# Minibinder design against a DUF4440 domain-containing protein

The target is a DUF4440 domain-containing protein from the FCB group.

Target sequence: MRLRILAVGLVLVTGPGQAQEVDQEPSVELPAALARVLTDYEAAWRRGDAAGLARLFVEDGFVLSPRLPPIRGRGRIEEHYAGDGSTLLLRAIAYATEGSVGYVIGGYRYRKGPDVGTFTLTLQRAPGGRWLIVSDMDNSDRPRAR

Starting binder: DEMIEEIKKMNKEDQAKLLRLFEEMLEAARELNREASARLEAVEAQEDKSEEDEKEMDALQDLIQALNTTMDYLKVYIRVLKKLQS

Co-folded model of the target and the binder:
Amino acid sequence: MRLRILAVGLVLVTGPGQAQEVDQEPSVELPAALARVLTDYEAAWRRGDAAGLARLFVEDGFVLSPRLPPIRGRGRIEEHYAGDGSTLLLRAIAYATEGSVGYVIGGYRYRKGPDVGTFTLTLQRAPGGRWLIVSDMDNSDRPRAR
Amino acid sequence: DEMIEEIKKMNKEDQAKLLRLFEEMLEAARELNREASARLEAVEAQEDKSEEDEKEMDALQDLIQALNTTMDYLKVYIRVLKKLQS
Repeated sequence: MRLRILAVGLVLVTGPGQAQEVDQEPSVELPAALARVLTDYEAAWRRGDAAGLARLFVEDGFVLSPRLPPIRGRGRIEEHYAGDGSTLLLRAIAYATEGSVGYVIGGYRYRKGPDVGTFTLTLQRAPGGRWLIVSDMDNSDRPRAR
Repeated sequence: DEMIEEIKKMNKEDQAKLLRLFEEMLEAARELNREASARLEAVEAQEDKSEEDEKEMDALQDLIQALNTTMDYLKVYIRVLKKLQS
């Protein structure tokens, strides 16, 4: 199997990403409690704080990455993100809550400008009133090599 | 996942070789991702940015996105391989 070099090479030689200049809707203003979920996520990711990131989820929460099996549970989520970290900017596109359940649909990017991916968070309100992530679905479209 | 099924079909020796390769790739990707992120932040903090600076920031963003995706795949494959080796 001789595909390992190509995988790394594809990351390094994929053409310049065309950040979409397409009109991007303004960020929806979230209620403070939902906005905190996004700001805590950004901060944990930027710090490389996998434990802090995992604590944003319910105990048996999900990370859903494109074409990969679900990662379930705080322990597995923390293990999965250990060693990760980068810039991250999250934008809200839509949200709703009904009682103790809710969702946020958003976009993400790594510099100021248009989003380069989108996500959905499904959320549950804990007894203390804090919103926690039930599932975090990443909708990143990875280009195939040209 | 097609890759996971192919990994399960491999013999133990080949799985061990692949595990070692993926671990090396993951560590290299982590280092590059940290460097790309630090460089992106440094350029973005500049007050005056040239067209070349803007192009560099876009390229670094693309690299970070690609590395994050690649690392997610590697981590899942490494976890599967470690289970098969235990």

All structures and binding outcomes here are computational predictions, and none has been measured.

## 1. S37E and E44D

Together, S37E and E44D are predicted to diminish binding sharply, so the starting design remains the parent. In its second helix, Ser37 rests against target Ser86 and hydrogen-bonds to the Thr87 backbone, while Glu44 lies against target Arg111 and bonds to the Lys112 backbone. The variant cannot be placed reliably on the target. A larger, charged residue at 37 or a shorter reach at 44 could be responsible.

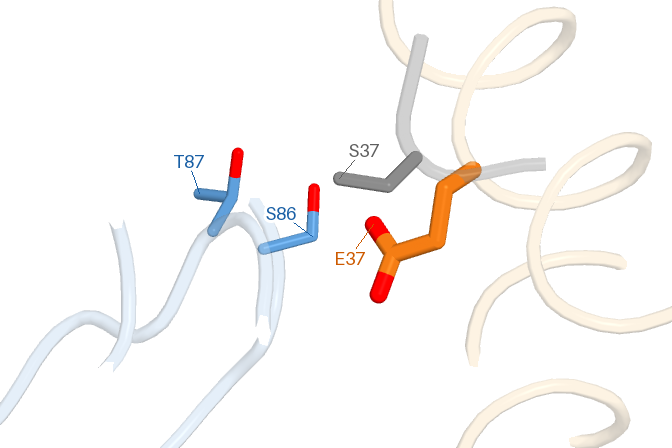
S37E beside target Ser86 and Thr87, with the old side chain gray, the new one orange and target residues blue. These views use one predicted model apiece and draw its polar contacts as dashes; only those that persist from model to model count as bonds in the text.

## 2. S37L and L40I

The variant with S37L and L40I underperforms in silico. Binder Leu37 touches target Gly85 and Ser86, but without a hydroxyl it makes no bond to Thr87. At binder position 40, the branched isoleucine meets target Thr87 instead of Tyr110 and Arg111. The binder shifts and its Glu44 leaves target Arg111 and Lys112, suggesting that even conservative changes can unseat this helix.

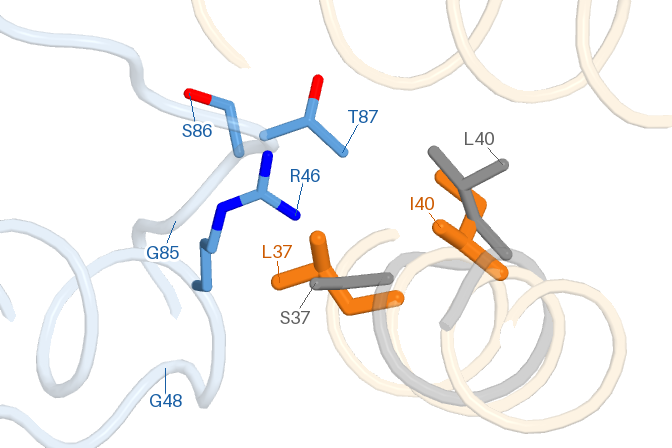
S37L and L40I near target Arg46, Gly85, Ser86 and Thr87, with the old binder laid onto the new pose.

## 3. R34Q and Q61N

R34Q with Q61N is expected to diminish binding. Binder Arg34 only grazes target Gly83, so its replacement gives up little directly. Gln61, in the binder's third helix, hydrogen-bonds to the backbones of target Tyr110 and Arg111. Asparagine, a carbon shorter, keeps the bond to Tyr110 but not to Arg111, and the pose moves. Lost reach is a plausible cause.

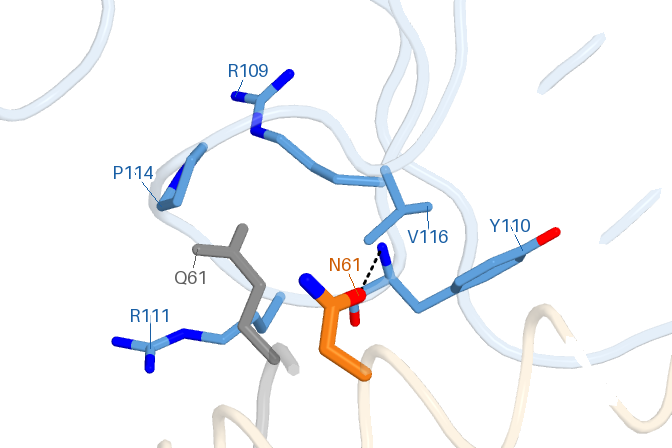
Q61N with target Tyr110, Arg111 and Val116.

## 4. D58Q and Q65N

Combining D58Q and Q65N gives a design that badly underperforms in silico. In the parent, Asp58 forms a salt bridge with target Arg111, and Gln65 lies against target Tyr110 and Val116, bonding to the latter's backbone. One mutation removes a charge and the other shortens a side chain. With no dependable model of the new complex, their effects cannot be separated.

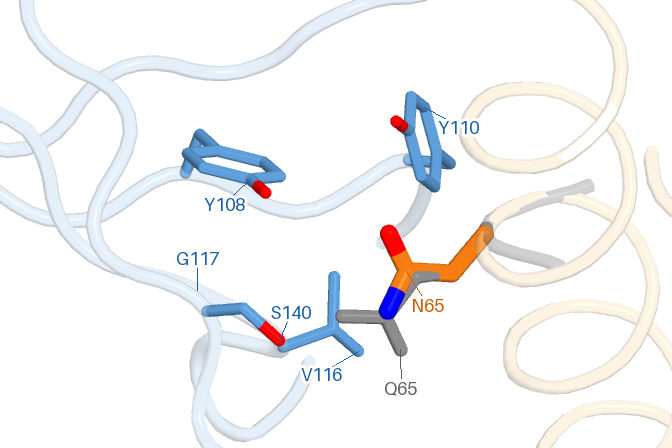
Q65N among target Tyr108, Tyr110, Val116 and Ser140.

## 5. Y73W, V76S and K83E

Y73W, V76S and K83E leave predicted binding about level, and the parent stays. Binder Trp73 still leans on target Leu68 but lacks the tyrosine's hydrogen bonds to Arg67 and the Pro66 backbone. Binder positions 76 and 83 make only glancing contact in the variant. In the shifted pose, binder Gln65 gains a bond to target Ser140, which may offset the losses.

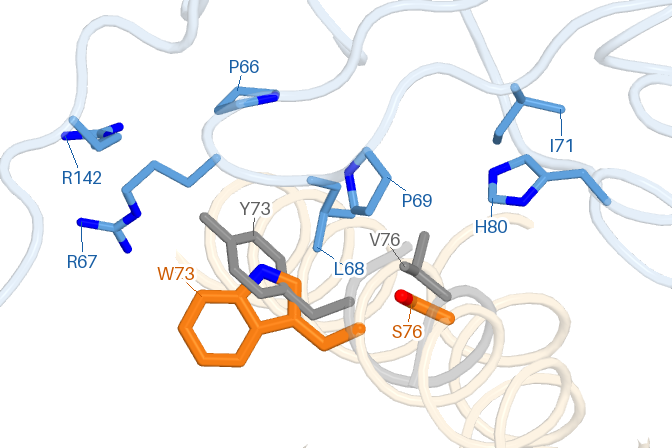
Y73W and V76S near target Pro66, Arg67, Leu68 and Pro69.

## 6. T69S

T69S makes no appreciable difference in silico and is not kept. Binder Thr69 only brushes target Ser140, and serine has no lasting contact, so the missing methyl group seems to contribute little.

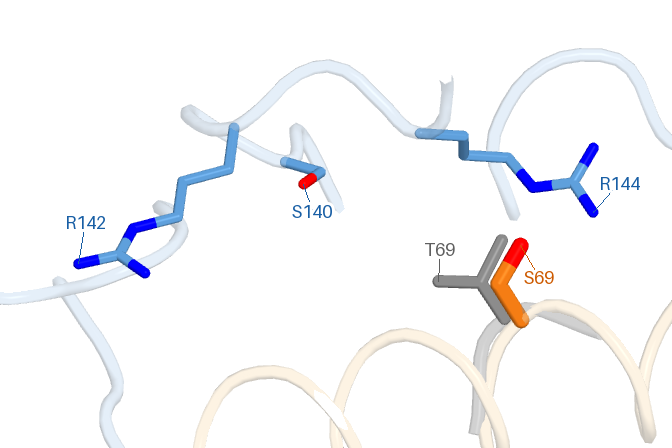
T69S near target Ser140, Arg142 and Arg144.

## 7. M25E

M25E is predicted to boost binding, and this variant becomes the parent. Met25, in the binder's second helix, has no stable contact, and glutamate merely skims target Leu6 and Leu10. The pose shifts, bringing binder Leu32 onto target Leu3 and binder Thr70 onto target Leu10, while binder Asn33 loses its bond to the target's Gly85 backbone. The benefit appears indirect, since the glutamate's own contacts do not explain it.

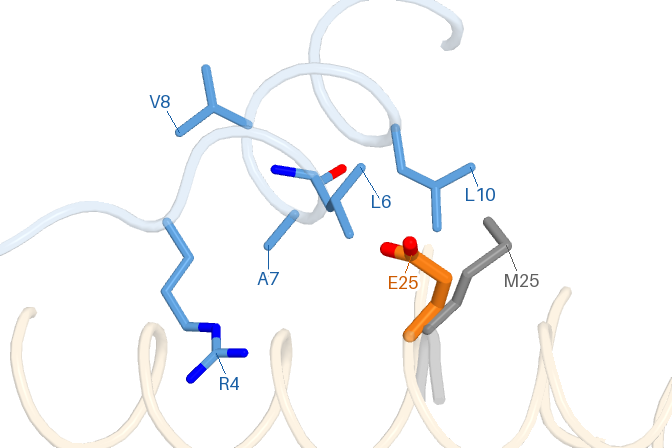
M25E near target Leu6 and Leu10.

## 8. R39F and D58E

With R39F and D58E, predicted binding is greatly diminished. Binder Phe39 finds target Met1, but Glu58 loses the salt bridge to target Arg111 despite keeping its charge. The binder moves, its Asp62 takes over that pairing, and its Leu40 separates from target Tyr110 and Arg111. Charge alone seems insufficient at 58, though the new phenylalanine could also drive the rearrangement.

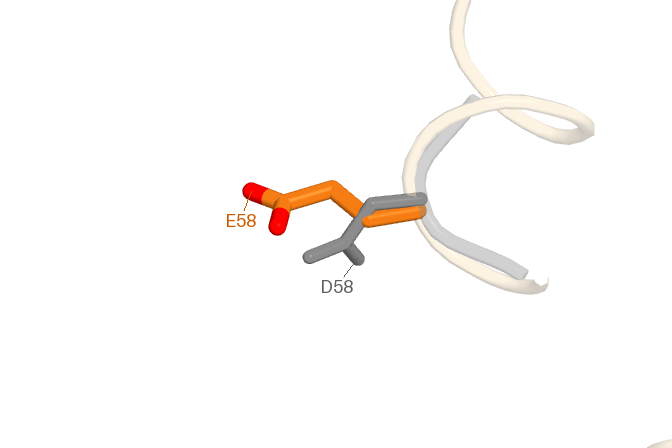
D58E with the old binder laid onto the new pose and no target residue close enough to draw.

## 9. E35N and V76I

The E35N and V76I variant underperforms by a wide margin in silico and yields no trustworthy pose. In the current parent, Glu35 just reaches target Met1 and Arg2, while Val76 sits against target Leu68 and Pro69. Isoleucine might crowd that patch, but so large a drop is hard to explain from these contacts.

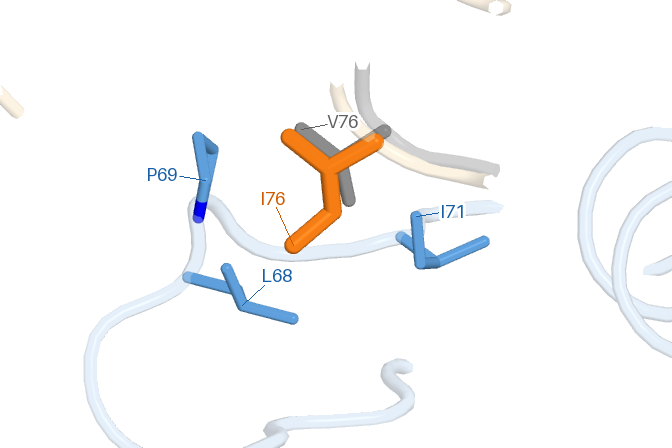
V76I by target Leu68, Pro69 and Ile71, with the variant laid onto the earlier design's pose.

## 10. S37A

On its own, S37A is predicted to diminish binding. Binder Ala37 still touches target Ser86, but the hydrogen bond to the Thr87 backbone is gone. Farther off, binder Arg34 and Tyr73 lose their bonds to target Gly83 and Arg67. Because the mutation removes only a hydroxyl, it suggests that smallness is not enough here and that serine's polar group helps position the helix.

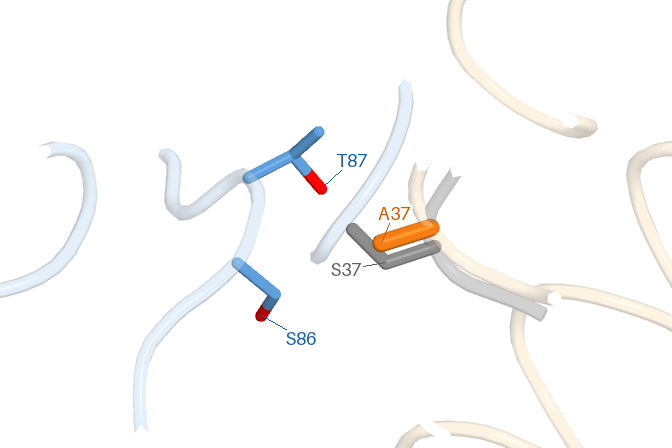
S37A next to target Ser86 and Thr87.

## 11. D1N, L21E and Q65H

The design carrying D1N, L21E and Q65H outperforms in silico, and all three mutations pass into the new parent. Binder His65 gives up the glutamine's bond to the target's Val116 backbone and gains one to Tyr108, retaining the Ser140 bond and the packing on Tyr110 and Val116. A ring with polar nitrogens plausibly suits this mix of aromatic surface and hydroxyls.

At the binder's N-terminus, the previously unengaged position 1 now bonds to the target's Arg67 backbone, and nearby binder Ile4 settles on target Pro69. Binder position 21 stays off the interface. The gain belongs to the set as a whole.

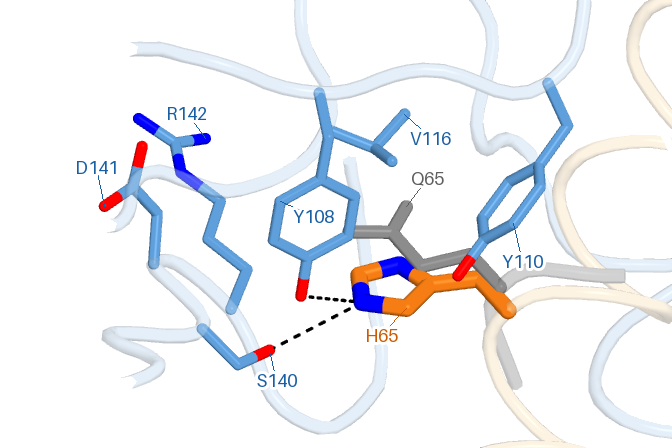
Q65H among target Tyr108, Tyr110, Val116 and Ser140.

## 12. I4L, A59G and N68F

Predicted binding is essentially unchanged by I4L, A59G and N68F, which are not carried forward. Binder Leu4 keeps the contact with target Pro69, and position 59 has none. Binder Phe68 exchanges a hydrogen bond to target Tyr110 for packing against Trp45, Asp84, Ser86 and Tyr110. Meanwhile binder Ser37 loses target Ser86 and Thr87, so gains and losses may cancel.

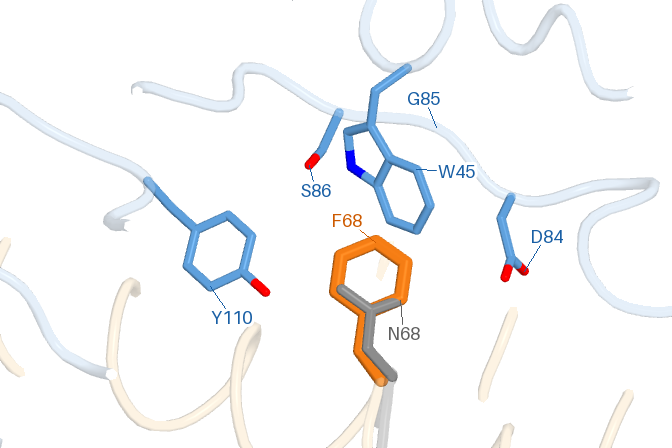
N68F with target Trp45, Asp84, Ser86 and Tyr110.

## 13. A28G and L40F

A28G plus L40F is predicted to diminish binding severely. Binder Phe40 keeps target Arg111 but trades Tyr110 for Thr87, and binder Ser37 loses its hold on target Ser86 and Thr87. Like isoleucine earlier, phenylalanine seems a poor substitute for leucine's shape. Binder position 28 has no steady contact, yet glycine there could destabilize the helix and add to the decline.

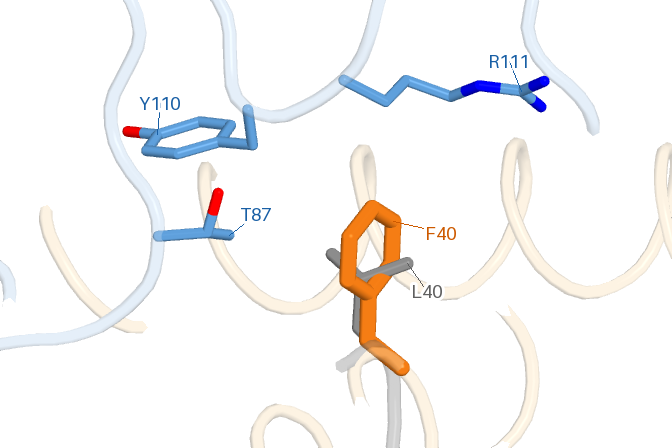
L40F beside target Thr87, Tyr110 and Arg111.

## 14. R30Q, Q61H and L63R

Taken together, R30Q, Q61H and L63R underperform in silico. Binder Gln30 keeps the arginine's bond to the target's Ala82 backbone and adds bonds to Gly83 and Asp84. Binder His61 preserves its packing but, like Asn61, misses the target's Arg111 backbone, and binder Arg63 finds no partner. As the pose shifts, binder His65 loses its bond to target Tyr108. These losses may outweigh the new bonds.

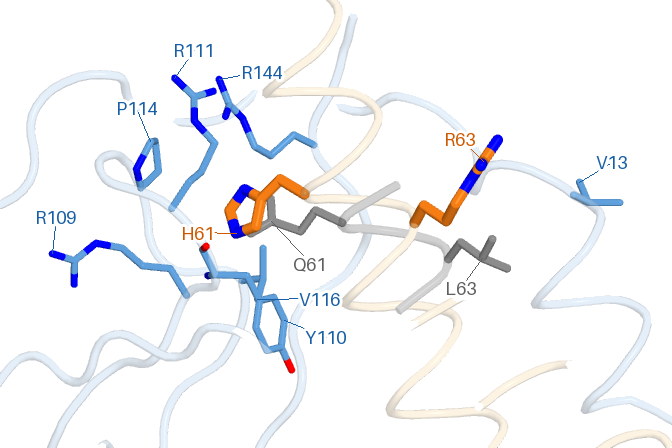
Q61H and L63R with target Tyr110, Arg111 and Val116.

## 15. R30Q and Y73E

R30Q paired with Y73E is predicted to boost binding, and both join the parent. Binder Gln30 again bonds to target Asp84 while holding Ala82 and Gly83, a glycine-rich loop whose exposed backbone should suit an amide. Binder Glu73 gives up the tyrosine's bond to target Arg67, stays against Leu68 and forms a salt bridge with Arg144. Binder His65 also gains contact with target Arg142. The new charge pairing is a reasonable explanation, although neither mutation is tested alone.

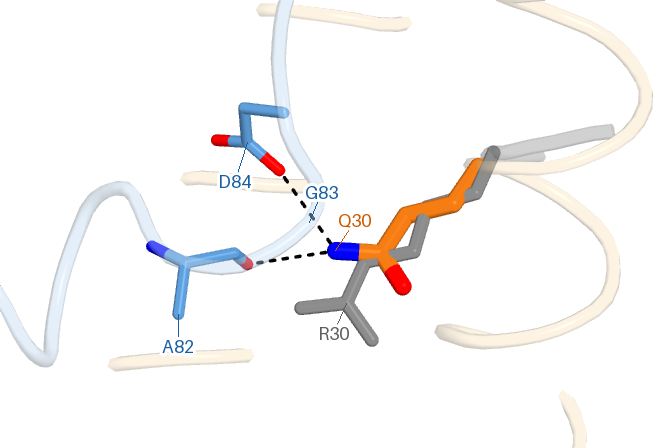
R30Q alongside target Ala82, Gly83 and Asp84.

## 16. N33Q, E54V and M71F

N33Q, E54V and M71F diminish predicted binding. Binder Val54 cannot make the glutamate's salt bridge to target Arg111 and loses contact. The longer Gln33 touches target Ser86 instead of bonding to the Gly85 backbone, while binder Phe71 rests on target Asp84 as methionine does. The pose also shifts, releasing binder Asn1 and Ile4. Losing a partner for target Arg111 is one likely contributor.

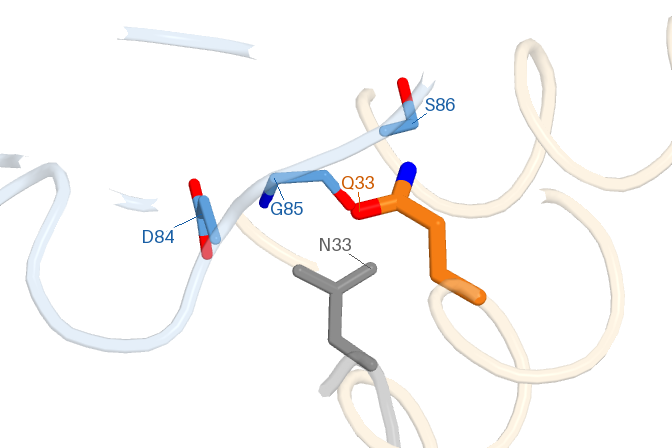
N33Q near target Asp84, Gly85 and Ser86.

## 17. I64F, E73D and V76H

The combination of I64F, E73D and V76H underperforms in silico. The shorter Asp73 pairs with target Arg67, abandoning Leu68 and Arg144. Binder Phe64 keeps target Tyr110 and adds Ser86, and binder His76 stays on target Leu68 and Pro69. However, the binder moves and its Asn1 and Ile4 disengage. Either the added bulk or the changed salt bridge could lie behind this.

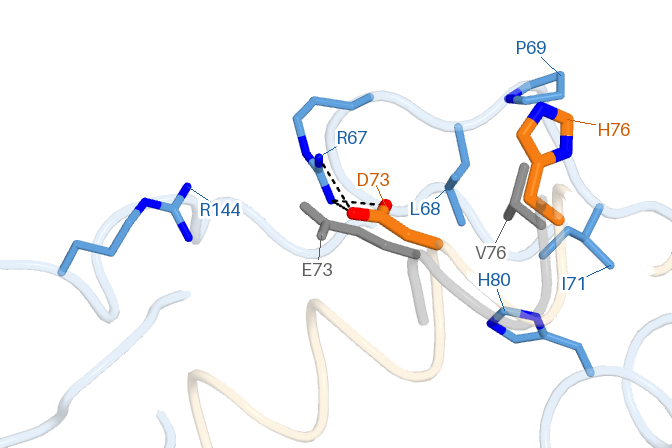
V76H and E73D with target Arg67, Leu68, Pro69 and Arg144.

## 18. I64P and E73K

I64P with E73K is expected to diminish binding drastically. Proline at binder position 64 retains only a faint contact with target Tyr110 and probably distorts the third helix. Binder Lys73 puts a positive charge where glutamate pairs with target Arg144, and it makes no stable contact. The pose shifts, and either mutation could account for much of the loss.

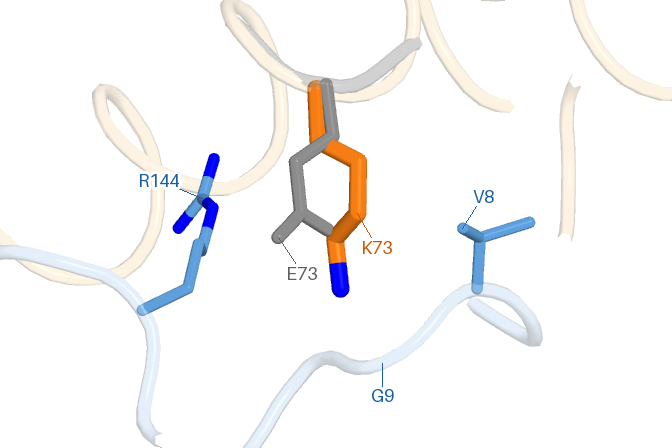
E73K near target Val8, Gly9 and Arg144, with the old binder laid onto the new pose.

## 19. S37W, D58E and A66I

The variant with S37W, D58E and A66I underperforms in silico. Binder Trp37 spreads over target Arg46, Gly85 and Ser86 and hydrogen-bonds to Thr87, while binder Ile66 reaches target Leu12. However, binder Glu58 again fails to bridge to target Arg111, and binder Leu40 loses target Tyr110. The added surface apparently does not compensate, even with binder Glu44 now pairing with target Arg111.

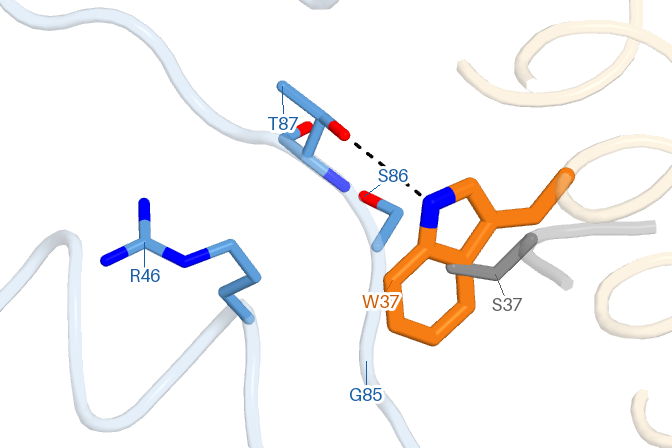
S37W with target Arg46, Gly85, Ser86 and Thr87.

## The final design and what the predictions favor

The best design comes from step 15 and carries D1N, L21E, M25E, R30Q, Q65H and Y73E. It far outperforms the starting binder in silico, and its interface is modelled with confidence.

Final binder: NEMIEEIKKMNKEDQAKLLREFEEELEAAQELNREASARLEAVEAQEDKSEEDEKEMDALQDLIHALNTTMDELKVYIRVLKKLQS

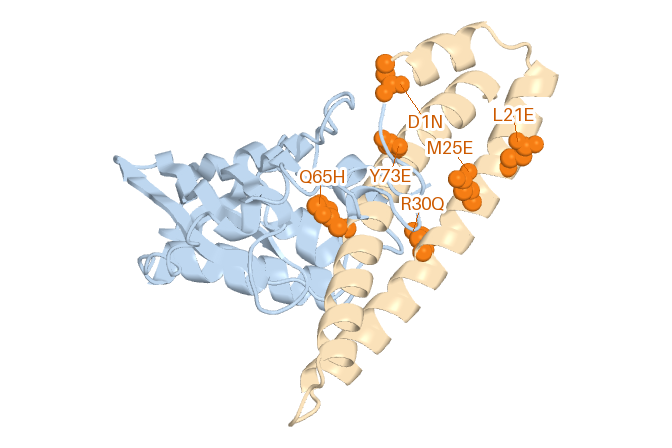
The final complex, with the target pale blue, the binder pale orange and side chains that differ from the start as orange spheres.

The predictions favor a close fit around target Tyr110 and Arg111. The binder supplies aliphatic packing from Leu40 and Ile64, backbone hydrogen bonds from Gln61, and salt bridges from Glu54 and Asp58. Length seems to matter along with charge, since glutamate at 58 loses the bridge in both variants that carry it. Most of this evidence comes from combined mutations.

Along the target loop from Ala82 to Thr87, the preferred binder residues are neutral and polar: Gln30, Asn33 and Ser37. Every replacement of Ser37 occurs in a design that underperforms in silico, including alanine alone.

On the binder's third helix, the favored designs place histidine at 65, against target Tyr108, Tyr110, Val116 and Ser140, and glutamate at 73, within reach of target Arg144. Binder Asn1, Ile4 and Val76 cover target Arg67 to Pro69. Glutamate at binder position 25 is also favored, for reasons its contacts leave unclear.

The predictions argue against removing the acids around target Arg111, reshaping binder Leu40 or Gln61, enlarging binder Val76, placing lysine at 73, or putting proline at 64. New bulky contacts bring no predicted gain here when they come with the loss of established ones.